# Side-chain replacements in a minibinder against NreC

The target is oxygen regulatory protein NreC from Planctomycetota, possibly a single domain of it.

Target sequence: MRIVIASEESTTRAAIGMLIAAQPDFELAGEVADITDLLLTVKTERPDLVVLDWDVLGKRIDTLQALLELFDAPPLIIALSVHEEARAAAFDSGVAGFAYKGAPPSQLLETIREAQRAR

Starting binder sequence: MKKKEEKKRRKIERKFLFNLLKEVFKHVKENGNPEVKKLLIKHLEEFKEEFSEAGDDEALKEIKEMIEDLEQN

In silico complex, binder last:
């Protein structure tokens, strides 16, 4: 599974990337800091899934989803947030999963694997 | 009101990053990739300042111990 990470926080983005790259079933396909670079990277790298930092980038989710639907096989989106209460809104926007930053990182990994299995 | 929510958000963000780095540390200890090791040390050093400013002495101690372990091996 090829994964792109979208987050404005460079240290957290890199740490998620290292965690993903450590998994034998995952491949890190890119790291981006904003929606423009995310769309360009999805076009060029054709990832299976995007881990999206919801706390900043979630404000643009409807625009992102509309633009991603222009691709043949748009990536799944996992929302990642410090706000557990964002779960309902994220799923209403069409994300494939949600991970709470207050939970252990294993929740993020399991969320990705669950979304993969539900394909 | 926004300052209180921002402080809570930053606390959760720090804990998330800390737990991410601990998981990567465990993996690096087992697999020994020197390039990943150098990158992990870089991020642990950068993150030390945030924990020092927050007064989280227990996390800061753990970070220092991880850096020392990685540097000795």
């Amino acid at each position: 599974m090829r994964i792109v990470i979208a987050s404005e926080e460079s240290t957290t983005r890199a740490a998620i990337g290292m965690l993903i790259a450590a998994q034998p079933d995952f491949e890190l396909a890119g790291e981006v800091a904003d929606i423009t670079d995310l769309l360009l990277t999805v076009k060029t790298e054709r990832p299976d899934l995007v881990v999206l930092d919801w706390d900043v980038l979630g404000k643009r989710i409807d625009t992102l989803q509309a633009l991603l639907e222009l691709f043949d096989a748009p990536p799944l989106i996992i929302a990642l947030s410090v706000h557990e209460e964002a779960r309902a809104a994220a799923f209403d926007s069409g994300v494939a999963g949600f991970a709470y930053k207050g939970a252990p990182p294993s929740q993020l990994l399991e969320t990705i694997r669950e979304a993969q299995r539900a394909r | 009101m926004k300052k209180k929510e921002e402080k809570k958000r930053r606390k959760i963000e720090r804990k998330f990053l800390f737990n991410l780095l601990k998981e990567v540390f465990k993996h690096v200890k087992e697999n020994g990739n020197p390039e990943v090791k150098k990158l992990l040390i870089k991020h642990l050093e950068e993150f030390k300042e945030e924990f020092s400013e927050a007064g989280d002495d227990e996390a800061l101690k753990e970070i220092k111990e991880m850096i020392e372990d990685l540097e000795q091996n």

All structures and binding effects are computed rather than measured, and may be mistaken.

## 1. L20->V

The replacement L20->V, in binder helix 1, is predicted to improve binding. Leucine lies against target A15, I16, L19 and P105, whereas valine keeps only A15 and P105. Hydrogen bonds appear from binder E13 to target T12 and from binder K15 to the target G102 backbone, so the shorter side chain may let the helix settle differently. This candidate becomes the running best.

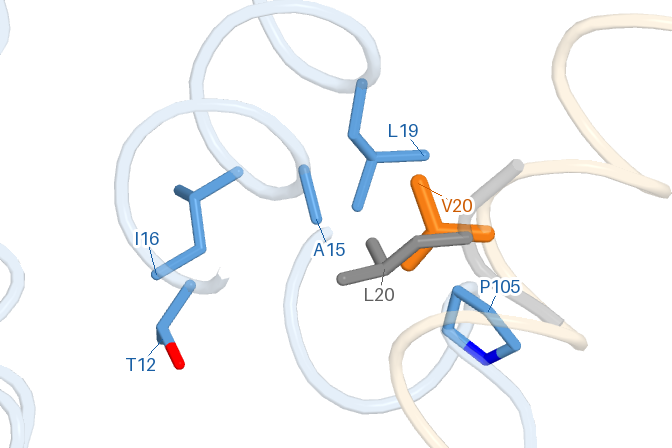
Binder L20->V near target T12, A15, I16, L19 and P105, with the old side chain gray, the new one orange and target residues blue. Only one of the repeated predictions is pictured each time, with dashes for its possible hydrogen bonds; a bond that most other predictions lack is treated as absent in the text.

## 2. V24->I and H43->F

Together, V24->I in binder helix 1 and H43->F in helix 2 give a large predicted loss. Isoleucine adds target L19 to the existing M18 contact, and phenylalanine adds target A15 to A14 and M18. However, binder K15 leaves target G102, and binder V36 leaves target A21. This candidate cannot separate the two replacements, and neither is kept.

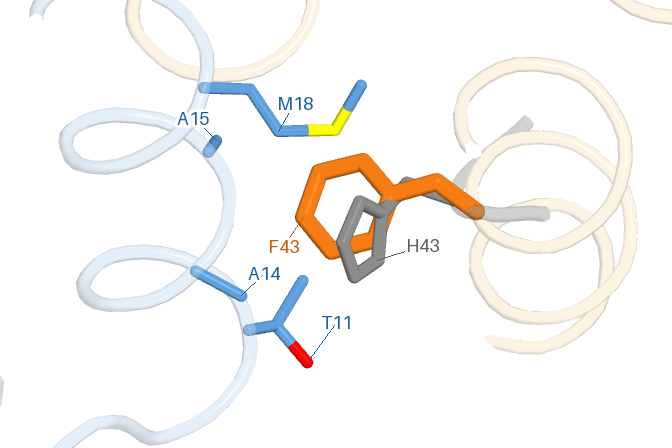
Binder H43->F with target T11, A14, A15 and M18.

## 3. R10->Q

R10->Q, in binder helix 1, is predicted to be deleterious. Arginine forms a salt bridge with target E9, while the uncharged glutamine finds no stable partner. Removing a positive charge near that glutamate is a plausible cause, although binder K15 also loses its hold on target G102. R10 stays.

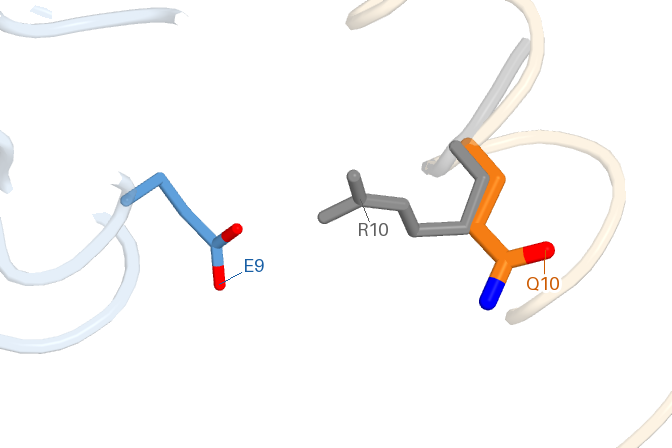
Binder R10->Q with target E9.

## 4. H27->F and H43->M

The candidate combining H27->F in binder helix 1 with H43->M in helix 2 is a much poorer predicted binder. Position 27 still meets target A22, and methionine at 43 adds target A15 to A14 and M18. Binder K15 and V36 again disengage from target G102 and A21, respectively. The extra nonpolar surface brings no net benefit, but neither replacement can be blamed individually. Both are dropped.

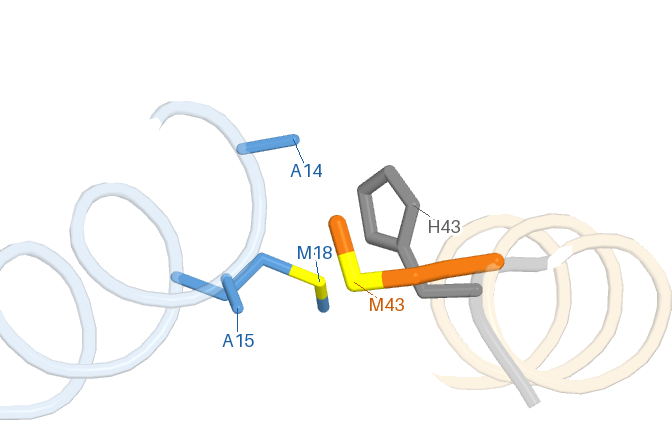
Binder H43->M with target A14, A15 and M18.

## 5. K15->N

Predicted binding is impaired by K15->N in binder helix 1. The long lysine rests against target G102 and hydrogen-bonds to its backbone. Asparagine makes no lasting target contact, probably because it lacks the reach, and binder V36 also slips off target A22. The running best retains lysine.

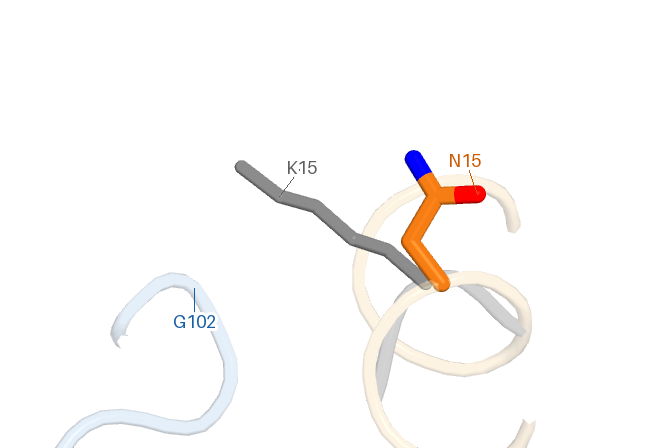
Binder K15->N with target G102.

## 6. H43->F

On its own, H43->F has a strongly negative predicted effect, so it suffices for a large loss without V24->I. Phenylalanine touches target T11 and A15 as well as the A14 and M18 contacted by histidine, while binder K15 and V36 lose target G102 and A21. A larger ring with no hydrogen-bonding groups may fit poorly against this target helix despite touching more of it. H43 is retained.

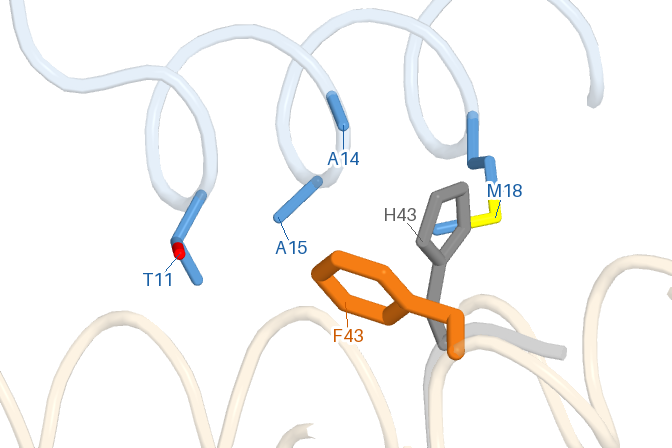
Binder H43->F with target T11, A14, A15 and M18.

## 7. R10->G

R10->G is predicted to impair binding severely. The salt bridge to target E9 disappears, as do the contacts of binder R9 with target V82 and binder K15 with target G102. Glycine both removes the charge and tends to destabilize helices, which may explain why it fares worse than glutamine. It is not adopted.

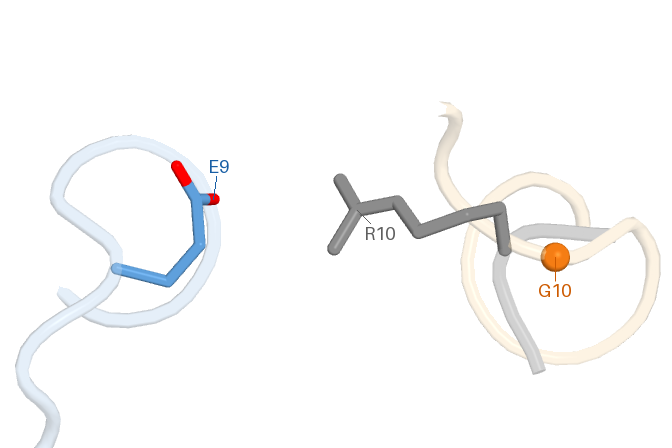
Binder R10->G with target E9.

## 8. F16->Y

The replacement F16->Y, in binder helix 1, yields a predicted loss. Phenylalanine sits against target I16, L80 and K101, and tyrosine keeps the latter two but trades I16 for P105. The added hydroxyl may be hard to accommodate in this largely nonpolar site, shifting the ring away from target I16. Phenylalanine remains in the running best.

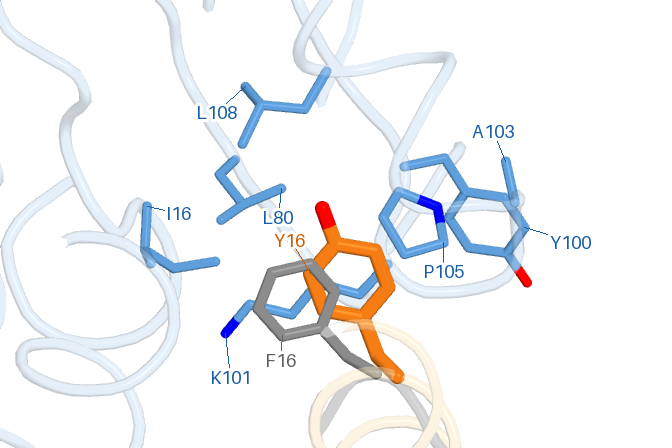
Binder F16->Y with target I16, L80, Y100, K101, A103, P105 and L108.

## 9. R10->K and N19->T

The pair R10->K and N19->T, both in binder helix 1, is predicted to be neutral. Threonine preserves the contact with target P105, while lysine keeps the positive charge without a steady salt bridge to target E9. Charge may therefore matter more than the bridge itself, unless threonine offsets a loss. Binder K15 leaves target G102 here too, so losing that contact need not lower predicted binding. Neither replacement is carried forward.

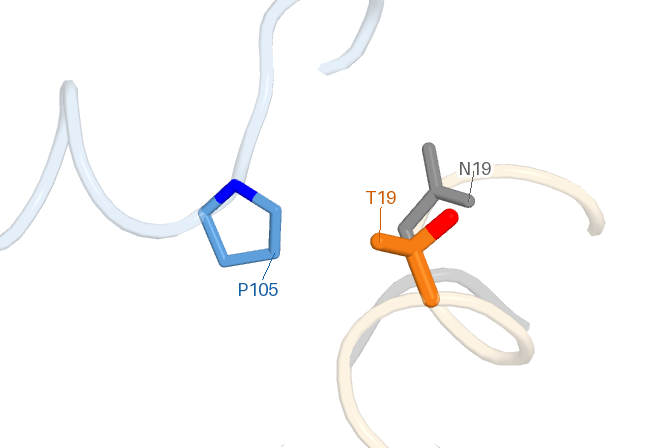
Binder N19->T with target P105.

## 10. H43->Q

H43->Q is predicted to be strongly deleterious. Glutamine holds target M18 but gives up A14, and binder V36 separates from target A21. Since both a polar chain and a nonpolar ring fail as single replacements, the site seems to favor histidine's particular combination of compact shape and polarity. The running best is unchanged.

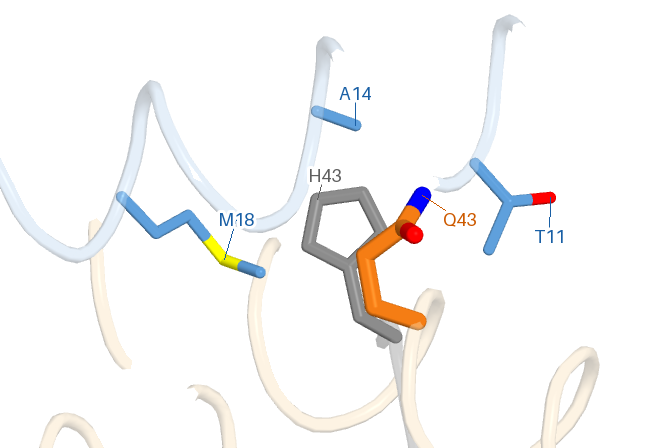
Binder H43->Q with target T11, A14 and M18.

## 11. L21->Q

A predicted gain follows from L21->Q in binder helix 1. Both side chains only graze target M18, so direct contact does not explain it. New packing appears nearby, between binder L17 and target T12, binder V20 and target M18, and binder V24 and target L19. A subtle repositioning of the helix is possible, although the L17 and V24 contacts also occur in poorer candidates. Q21 joins V20 in the running best.

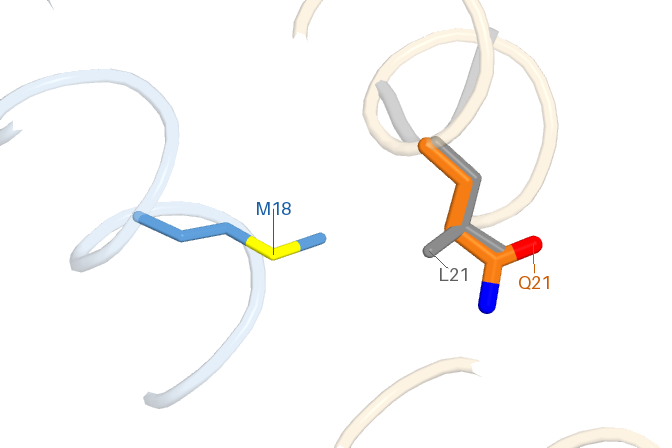
Binder L21->Q with target M18.

## 12. E5->S

E5->S, near the beginning of binder helix 1, leaves predicted binding about the same. Glutamate only brushes target H83, and serine has no persistent target contact. The position appears peripheral, and the replacement is not kept.

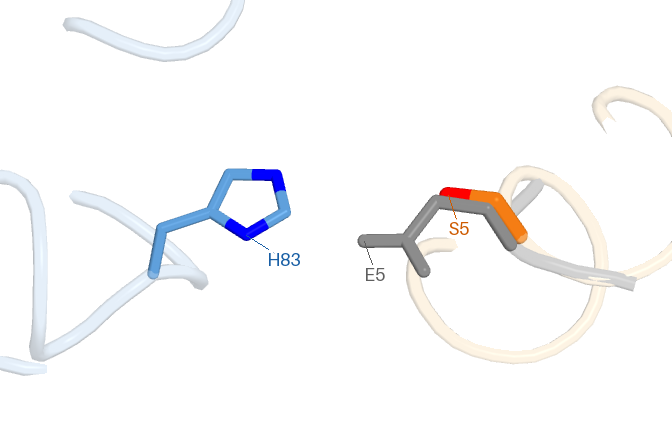
Binder E5->S with target H83.

## 13. L40->I

With L40->I in binder helix 2, the candidate is a far poorer predicted binder. Either residue contacts target M18, but binder V20 now loses M18, and binder V36 loses target A21 and A22. Isoleucine branches closer to the backbone than leucine does, and this difference in shape may disturb how the two binder helices meet the target. Leucine stays.

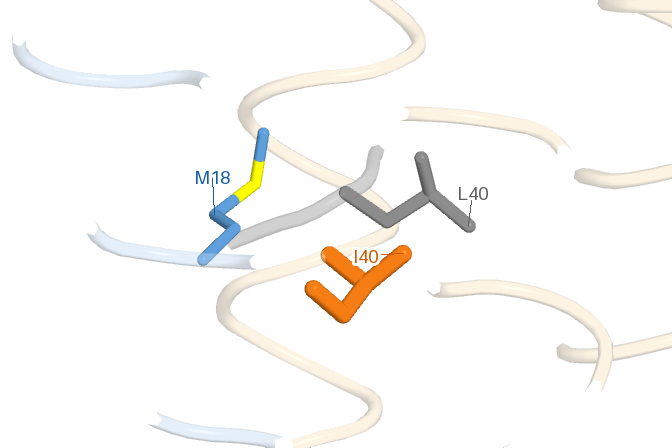
Binder L40->I with target M18.

## 14. L40->F

L40->F also produces a large predicted loss. The ring maintains contact with target M18, yet binder V20 and V36 lose the same partners as with isoleucine. Two different hydrophobic shapes thus give the same pattern, suggesting that the site needs leucine's geometry and not merely a nonpolar group. The replacement is discarded.

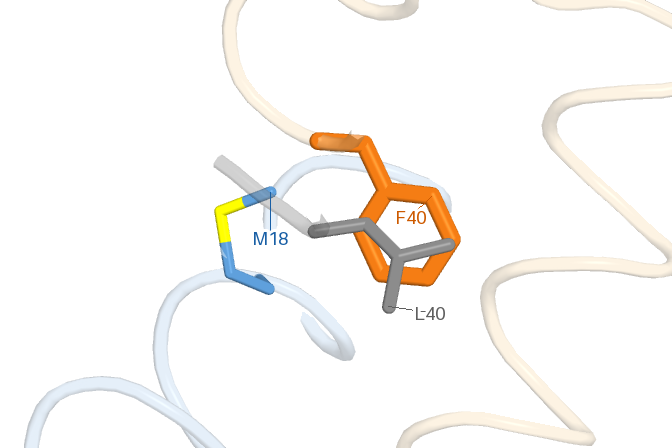
Binder L40->F with target M18.

## 15. L39->H

The predicted effect of L39->H, in binder helix 2, is negative. Histidine still touches target M18, but binder V20, V24 and V36 lose target M18, L19 and A22, respectively. A rigid, polar ring is probably a poorer partner than leucine for the methionine and may loosen the surrounding packing. L39 is retained.

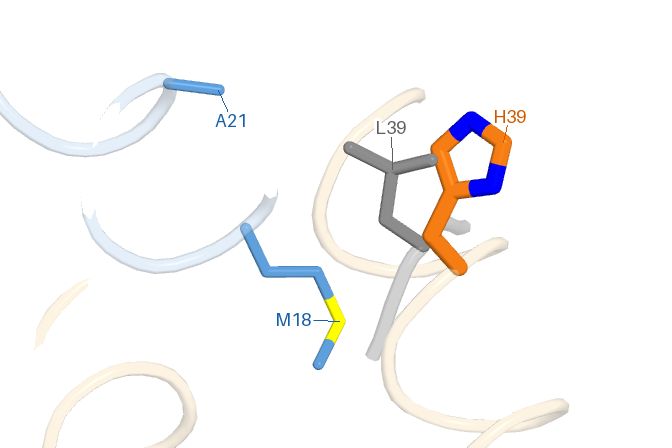
Binder L39->H with target M18 and A21.

## 16. N19->Y

N19->Y is predicted to be neutral. Tyrosine lies against target P105 just as asparagine does, and no other contact changes. Together with the threonine in candidate 9, this suggests a tolerant position where extra bulk earns nothing. The running best keeps asparagine.

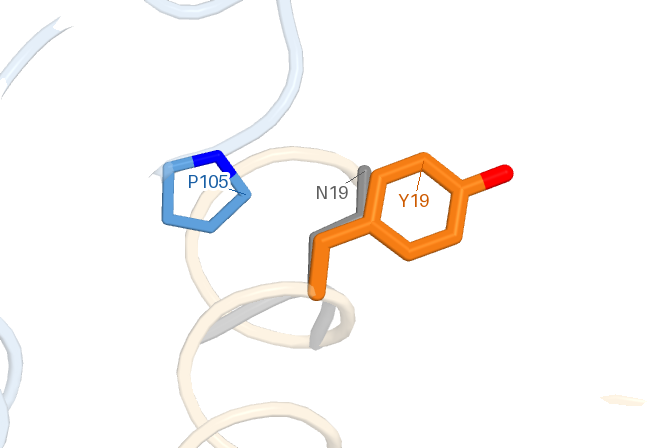
Binder N19->Y with target P105.

## 17. V24->F

Predicted binding is greatly impaired by V24->F. Valine contacts target M18 and L19, whereas phenylalanine contacts only M18. Binder V20 also loses target M18, and binder V36 loses target A21 and A22. The ring is probably too bulky for the space and holds the binder away from this target helix. It is not carried forward.

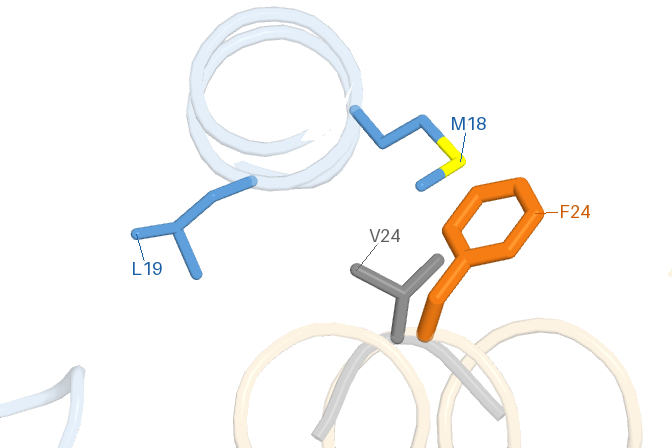
Binder V24->F with target M18 and L19.

## 18. F16->S

F16->S is predicted to be highly deleterious. Phenylalanine engages target I16, L80 and K101, but with serine the binder cannot be placed reliably on the target, so no new contacts can be described. A small polar group would leave this nonpolar site unfilled, which suggests that the ring acts as an anchor. F16 stays.

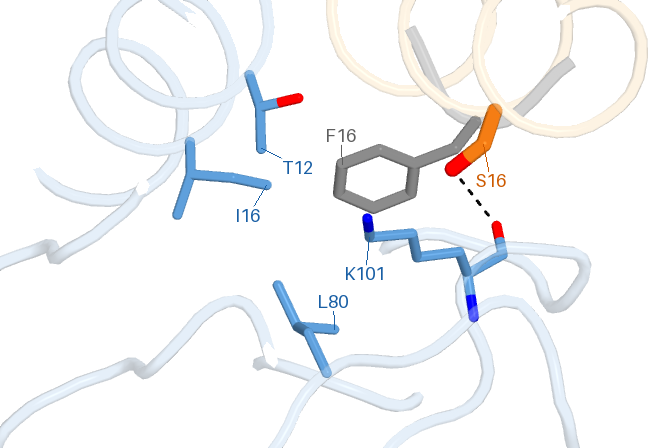
Binder F16->S with target T12, I16, L80 and K101.

## 19. K2->S and E23->A

The combination of K2->S, in the binder's N-terminal loop, and E23->A, in helix 1, is predicted to be beneficial. Position 2 has no stable target contact before or after, and alanine gives up the glutamate's marginal contact with target L19. The contacts do not explain the gain. Removing a charge beside a nonpolar patch could help, but neither replacement is tested alone. Both enter the running best.

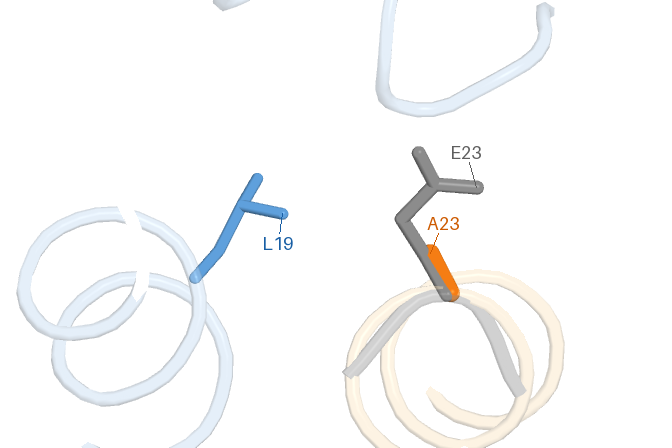
Binder E23->A with target L19.

## 20. Final design and the preferences of the target

The best design overall carries K2->S, L20->V, L21->Q and E23->A. It is a far better predicted binder than the starting design, and its interface is modelled with confidence.

Final binder sequence: MSKKEEKKRRKIERKFLFNVQKAVFKHVKENGNPEVKKLLIKHLEEFKEEFSEAGDDEALKEIKEMIEDLEQN

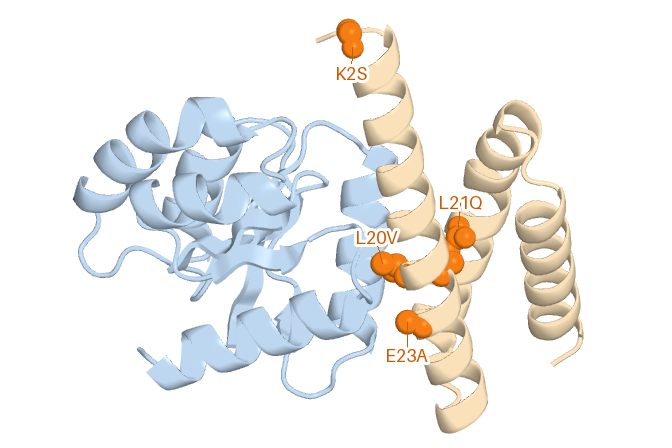
The final complex, with the target pale blue, the binder pale orange and side chains that differ from the start shown as orange spheres.

The predictions favor a closely fitted nonpolar interface. Binder position 16 needs phenylalanine against target I16, L80 and K101. Target M18 is surrounded by small valines at binder positions 20 and 24, leucines at 39 and 40, and histidine at 43, which in the final model also hydrogen-bonds to the target T11 backbone. Binder V36 covers target A21 and A22, and although it is never replaced, its contacts recede in many poorer candidates.

Among the polar positions, the predictions favor a positive charge at binder 10 near target E9, lysine over asparagine at 15, and glutamine over leucine at 21. Binder E13, also untested, forms a salt bridge with target K101 and a hydrogen bond with target T12, but lies close to the like-charged target D53 and D55. Binder positions 5 and 19 appear tolerant.

The changes the predictions disfavor are glycine or glutamine at binder 10, a hydroxyl or loss of the ring at 16, a bulky ring at 24, a polar ring at 39, and departures from leucine at 40 or histidine at 43. On this surface, a side chain that fits is favored over one that simply touches more of the target.